Interviewer: The chemical problem here is to displace water from a surface of helices and loops where oily and polar groups sit side by side. The target is a DUF2267 domain-containing protein from Rhodobacterales, and the starting design is a 71-residue minibinder.

Target: MTLQVTLTPDLVQAPLVTFGFDPFEARLVSIMRHFVAAANAPGSQAWHRAFVIAAENWGEAHGLAVAHTLWPVVRELLELREGDFTSNDPLDLDTRDLLTTDEAQFIAMLHHMRRDHTAKARDAVEALTHGQMNPDLIRAGLSFADRFPSGARQRLRGTPALRVVG

Starting binder: MSEEEIKEIEEKLKEYAKKIKLNPLFGKTITDREDYKNAVVSLAMEDFNIELSDEDAEILADLFKKALEEQ

Co-folded model of the target and the binder:
Amino acid sequence: MTLQVTLTPDLVQAPLVTFGFDPFEARLVSIMRHFVAAANAPGSQAWHRAFVIAAENWGEAHGLAVAHTLWPVVRELLELREGDFTSNDPLDLDTRDLLTTDEAQFIAMLHHMRRDHTAKARDAVEALTHGQMNPDLIRAGLSFADRFPSGARQRLRGTPALRVVG
Amino acid sequence: MSEEEIKEIEEKLKEYAKKIKLNPLFGKTITDREDYKNAVVSLAMEDFNIELSDEDAEILADLFKKALEEQ
């Protein structure tokens, strides 16, 4: 069984475009979905596809780094949730551009961590963990965010550089 | 981007604004001006295959924010 739940009566599906995620974050959705599928069907090609798609998105070196660093975040979350994390089938074109609530909270956690929005990142973690604030998930998410920060966060924490305001 | 393309994107943004009120995550991910810009840039690329200039993204982000406030 690769995915047990595609859509339920109490599940809200909302268009990816309406969440305010940047292009990098929007592309993580497909990678996350393949990792979830791989966890549900370890003998499938989903694990390989996650890395292939990452390489297509960002090139082999950078794509490998993104996927390799994202997997621990997904793994910690899936272990905590014990199979009740709801993710759309990455191969289903009808839901490709829609996010479940769980998926949106996952990307929102990374979105806010990458921007040092600590309070909002904490809110996303609380929703994802059903209040448990799991330290392994938080550590993995922050490690991802430190390696792939937003442009604004990078300017605030790194060496000053000339930038177009915006 | 043509005036017709801007109007089409604006109409789609109004449609999405109406749907967002049904989303329990409304307001949790769109909080800063950057977030509004990201949403309109994504819409233009995904639905219209248009790469927005920074100026057009700013204009459409303001329209998107207004449409959301009207819901």

What is the evidence?

Designer: Every structure and outcome here is computed, not measured. Each candidate adds mutations to the incumbent, the best binder so far, and is compared with it.

Interviewer: How does D32E+D35N+A39E do?

Designer: Binding is likely impaired, so the start remains the incumbent. The mutations lengthen an acid in the binder's loop and move a charge along its second helix. Neither design docks reliably, so contacts cannot say why.

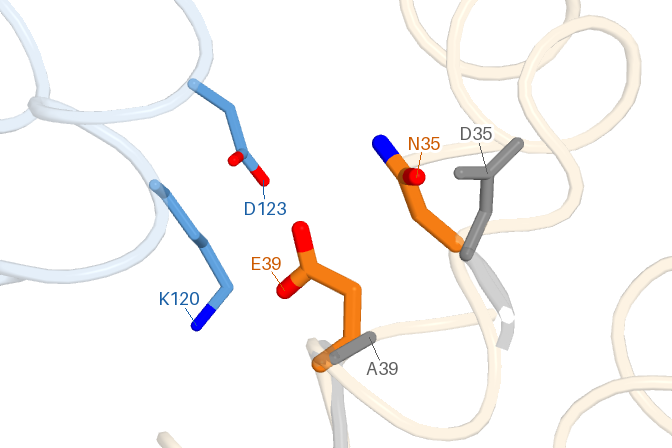
A39E and D35N near target Lys120 and Asp123, with the old binder laid onto the new pose, old side chains gray, new ones orange and target residues blue. Here and below, any dashes link polar atoms that lie close in one sampled model; some don't hold up in repeat predictions, and the text doesn't count them.

Interviewer: And Y16L+D32T+D35T?

Designer: It is expected to have little effect. The binder loses an aromatic ring from its first helix and two negative charges, but still has no dependable placement.

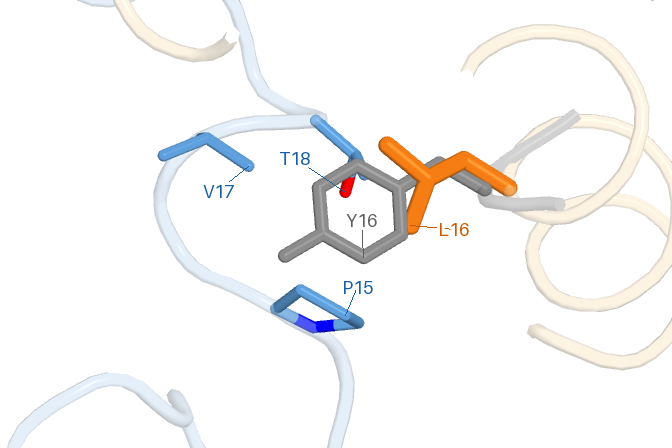
Y16L beside target Pro15, Val17 and Thr18.

Interviewer: What about I20K+S42F+L43M?

Designer: It is predicted to fare about equally. A charge enters the first helix and bulk enters the second, without settling how the proteins meet. We keep the start.

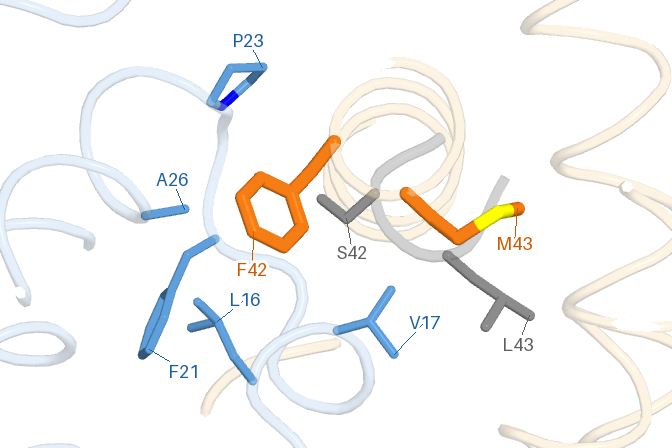
S42F and L43M with target Leu16, Val17 and Phe21.

Interviewer: What does I30G do?

Designer: It likely impairs binding. Glycine removes a branched side chain and frees the loop backbone, but with the docking unresolved I cannot tie that to any contact.

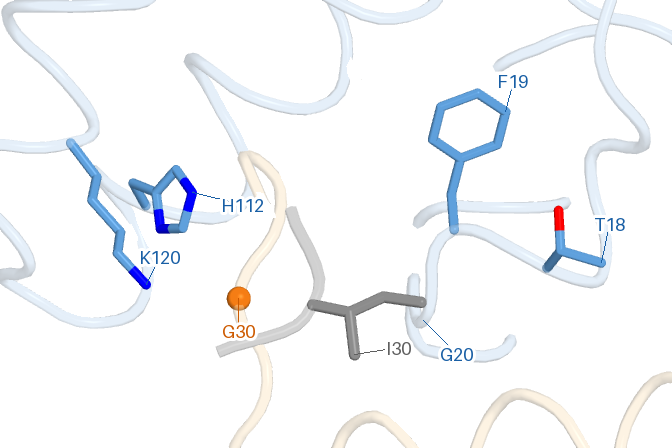
I30G near target Thr18, Phe19 and Gly20.

Interviewer: And D35F?

Designer: That is expected to diminish binding. An aromatic ring replaces an acid on the second helix, and again there is no trustworthy complex to interpret.

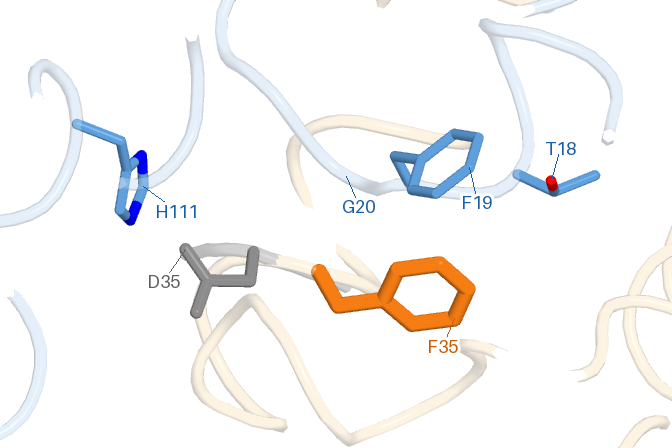
D35F near target Phe19, Gly20 and His111.

Interviewer: How does I20L compare?

Designer: It fares about the same in the prediction and is not kept. Moving a branch in this first-helix side chain leaves the binder's position uncertain.

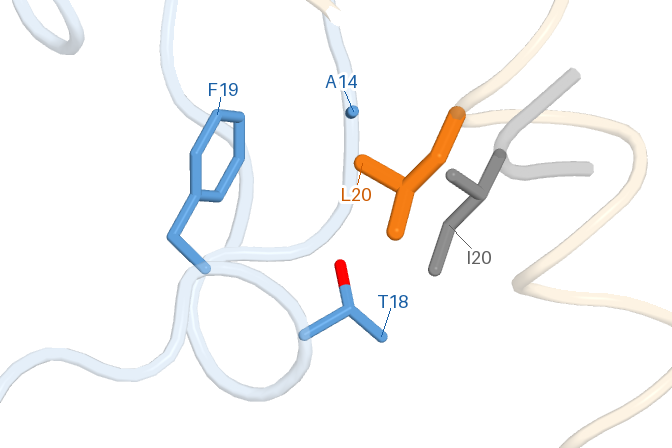
I20L beside target Ala14, Thr18 and Phe19.

Interviewer: What happens with E46Q?

Designer: Binding is likely improved, and this becomes the incumbent. The binder now has a credible pose, with its second-helix Gln46 resting against target Val17 and Asp97. Glutamine keeps glutamate's length without the charge, so I infer that it avoids repelling that target aspartate.

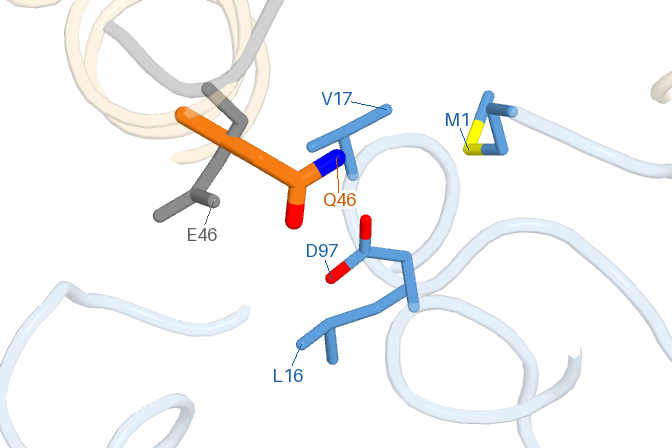
E46Q with target Val17 and Asp97.

Interviewer: On top of that, I20L+N23H+F64Y?

Designer: It is expected to enhance binding greatly, and all three carry forward. Where binder Ile20 touches target Thr18, leucine reaches Phe19 as well. In the binder's loop, Asn23 only grazes the target, whereas histidine lies against target Gln13, Ala14, Phe19 and Thr101 and hydrogen-bonds to the Leu99 backbone. On the third helix, binder Phe64 has no lasting contact, but tyrosine's hydroxyl bonds to the backbone of target Thr18.

Elsewhere, binder Lys19 meets target Pro15 and binder Asp32 bonds to target His117, while binder Leu25 and Leu43 lose packing. The mutations arrive together, so none gets sole credit.

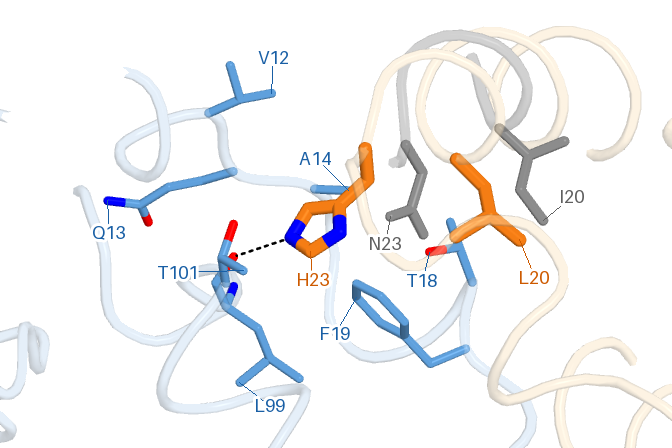
N23H and I20L among target Gln13, Ala14, Thr18, Phe19, Leu99 and Thr101.

Interviewer: What about D35E?

Designer: It is predicted to fare far worse. Binder Asp35 hydrogen-bonds to target His111, and glutamate keeps that bond and adds packing. However, binder Asp32 loses target His117, and binder Asn38 loses target Asp22. The extra methylene may preserve the local bond at the cost of displacing its neighbours.

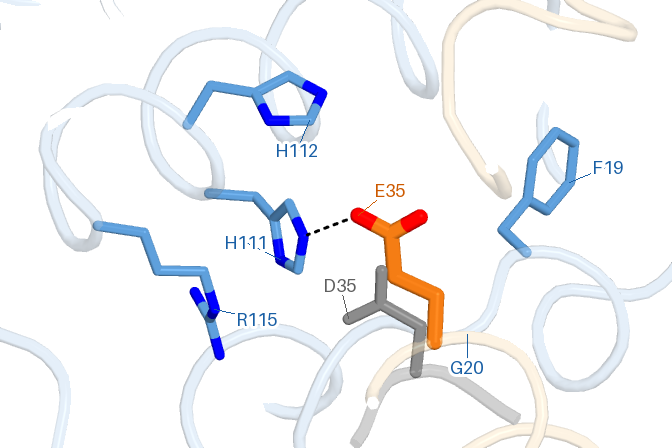
D35E near target His111, His112 and Arg115.

Interviewer: And K19R+L20T+E34Q?

Designer: Binding is likely much impaired. Binder Arg19 touches target Pro15 just as lysine does, but the smaller Thr20 loses target Phe19 and only skims Thr18. Neutralising binder Glu34 removes a like-charge approach to target Asp22, yet also sacrifices a salt bridge to target Arg115. Several binder loop contacts go too. Lost packing and lost charge pairing are both plausible causes.

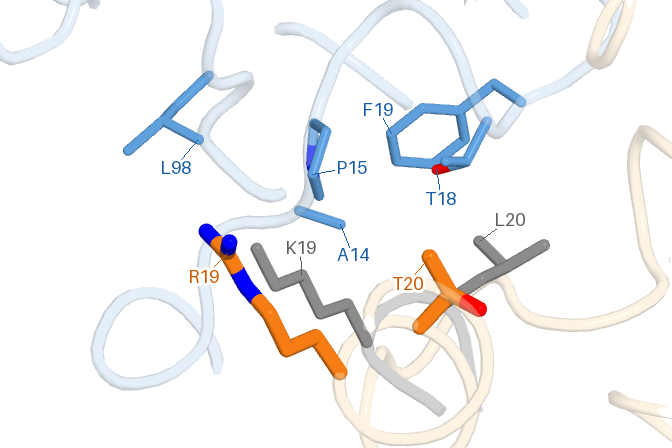
K19R and L20T with target Pro15, Thr18 and Phe19.

Interviewer: What does L20H do alone?

Designer: It is expected to diminish binding sharply. Binder Leu20 covers target Thr18 and Phe19, while histidine holds neither. Nearby, binder His23 loses its backbone bond and Pro24 leaves target Val12. I infer that this spot suits an oily, pliable side chain better than a flat, polar ring.

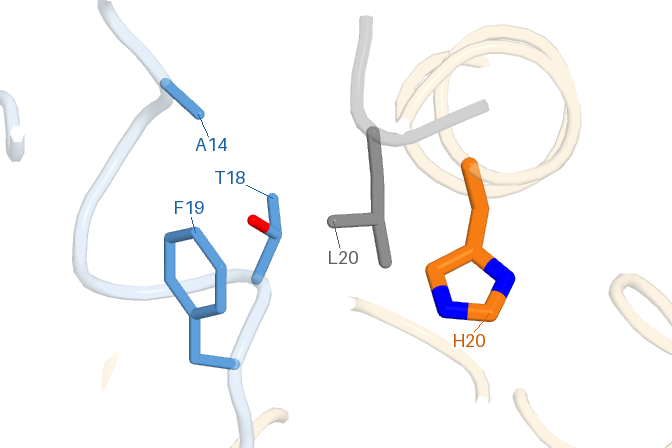
L20H beside target Ala14, Thr18 and Phe19.

Interviewer: How about D32H?

Designer: The model has it faring far worse. Binder Asp32's hydrogen bond to target His117 gives way to simple packing, and binder His23 loses its bond to target Leu99. Removing an acid near the target's basic groups may be costly, although that is an inference.

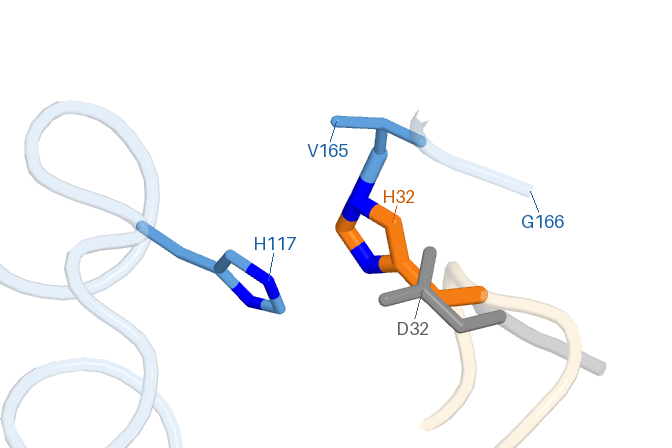
D32H with target His117.

Interviewer: And L20H+H23T+Y64F?

Designer: It likely impairs binding severely. Binder His20 touches target Thr18 but misses Phe19. Binder Thr23 merely brushes target Ala14, giving up histidine's broad contact, and Phe64 lacks the hydroxyl that bonds to the target backbone. A new bond from the binder's Gly27 backbone to target Lys120 does not compensate. Since L20H is damaging alone, the cost of the other two stays unknown.

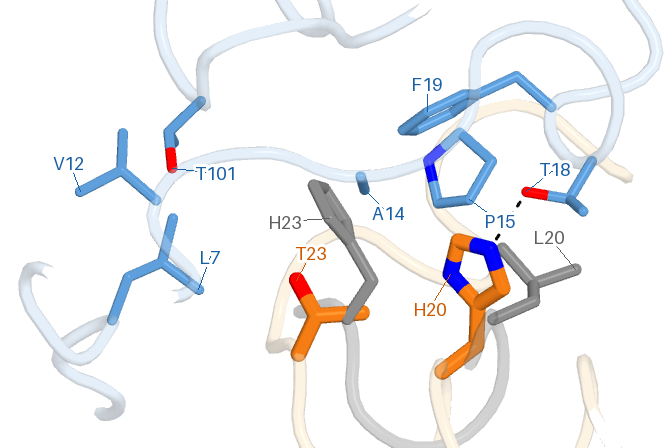
H23T and L20H near target Ala14, Thr18, Phe19 and Thr101.

Interviewer: What is the effect of P24F?

Designer: Binding is expected to drop steeply. Binder Pro24 nestles against target Val12 and Thr101, and with phenylalanine the docking becomes unreliable. Proline may hold the loop in shape, or the larger ring may not fit.

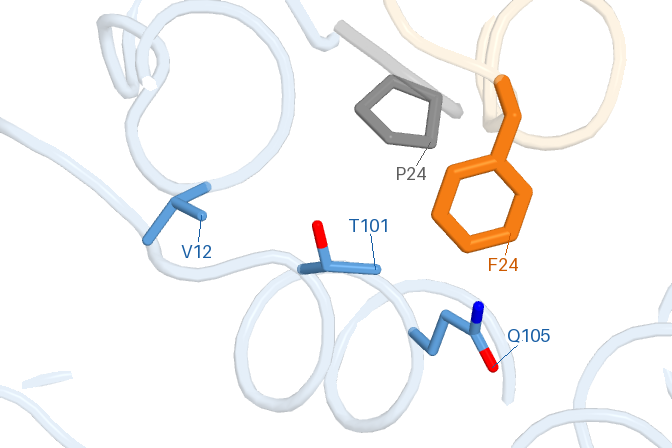
P24F near target Val12, Thr101 and Gln105.

Interviewer: And T29M?

Designer: It is predicted to fare much worse. In the loop, binder Thr29 touches target Phe19 and Phe21 and hydrogen-bonds to the Phe19 backbone. Methionine extends the packing to target Ala108 and His111 but forfeits that bond, and binder Asp32 loses target His117. More contact apparently cannot replace a small side chain with a hydroxyl.

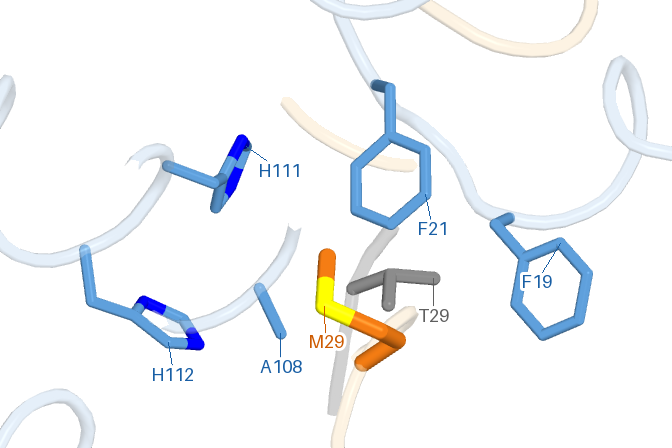
T29M among target Phe19, Phe21, Ala108 and His111.

Interviewer: What about I30G again, on this incumbent?

Designer: Binding is likely improved, and it is kept. Binder Ile30 only skims target Thr18, Phe19 and Gly20, so glycine, still grazing Phe19, gives up little. Binder Leu25 regains target Phe19, while binder Thr29 now packs on target Ala108 and bonds to His112. The bonds from binder His23 to target Leu99 and from binder Asp32 to target His117 disappear, so neither seems indispensable.

Glycine perhaps lets the loop resettle. Since it ranks worse in the starting binder, any benefit appears to depend on the surrounding interface.

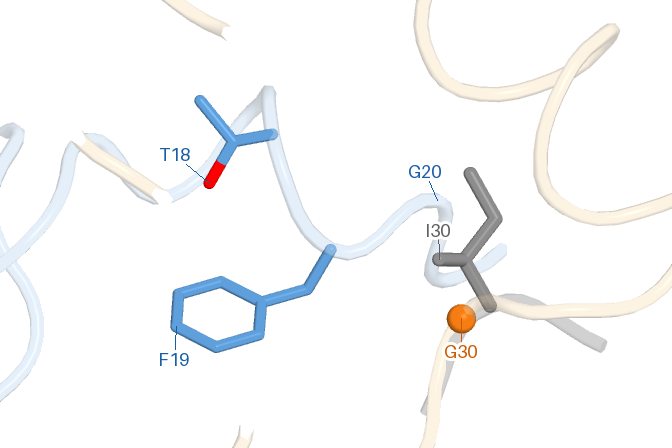
I30G beside target Thr18, Phe19 and Gly20.

Interviewer: How does D35E+N38D+S42I do?

Designer: It is expected to weaken binding greatly, and no reliable pose remains. All three sit on the second helix. In the incumbent, binder Asp35 bonds to target His111, binder Asn38 bonds to the target's Gly20 backbone and lies against Phe21 and Asp22, and binder Ser42 touches target Val17. An acid beside target Asp22 could be repelled, and isoleucine could crowd Val17, but D35E already fares badly alone.

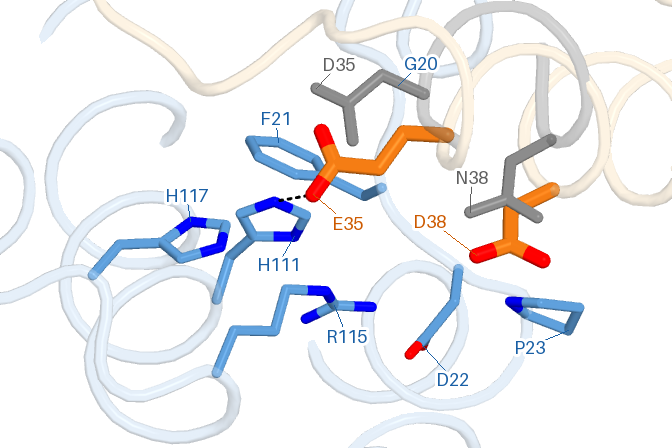
N38D and D35E near target Gly20, Phe21, Asp22 and His111.

Interviewer: And L43I?

Designer: It is predicted to fare better and becomes the incumbent. On the second helix, binder Leu43 hardly reaches target Val17, whereas isoleucine packs against it. Binder His23 also recovers its bond to the target's Leu99 backbone. Branching closer to the backbone probably puts hydrocarbon where the valine can meet it.

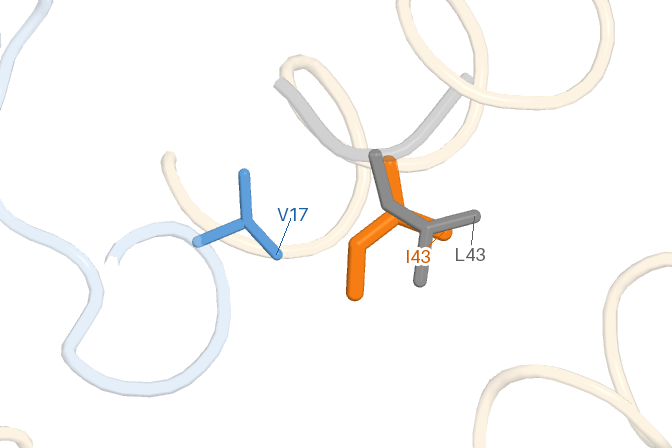
L43I with target Val17.

Interviewer: Which design is best overall?

Designer: That one, carrying I20L+N23H+I30G+L43I+E46Q+F64Y. It has a confidently modelled interface and is predicted to bind far better than the start.

Final binder: MSEEEIKEIEEKLKEYAKKLKLHPLFGKTGTDREDYKNAVVSIAMQDFNIELSDEDAEILADLYKKALEEQ

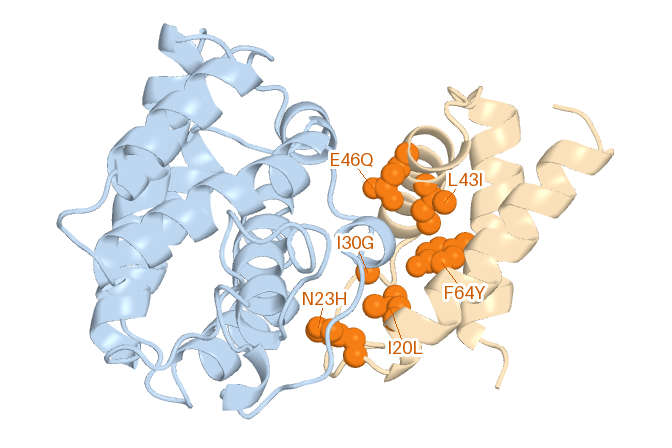
The final complex, with the target pale blue, the binder pale orange and side chains that differ from the start as orange spheres.

Interviewer: So what does this target want from a binder?

Designer: The predictions favor close nonpolar packing along the target stretch from Pro15 to Phe19, supplied by binder Tyr16, Leu20 and Ile43, with Lys19 and Ser42 alongside. In the binder's loop, they favor the compact rings of His23 and Pro24, Leu25 against target Ala104 and Gln105, a hydroxyl at 29 and, in this setting, glycine at 30.

Polar groups complete the fit. Binder His23, Asn38 and Tyr64 bond to the target backbone. Binder Thr31 and Asp32 engage target Lys120, binder Glu34 pairs with target Arg115, and binder Asp35 bonds to target His111. Neutral glutamine is favored at binder position 46, although it is not among the final contacts.

Once the binder is docked, the predictions argue against polar replacements for its Leu20, bulk at 24 or 29, histidine at 32 and a longer acid at 35. A larger side chain can add contacts and still lower predicted binding.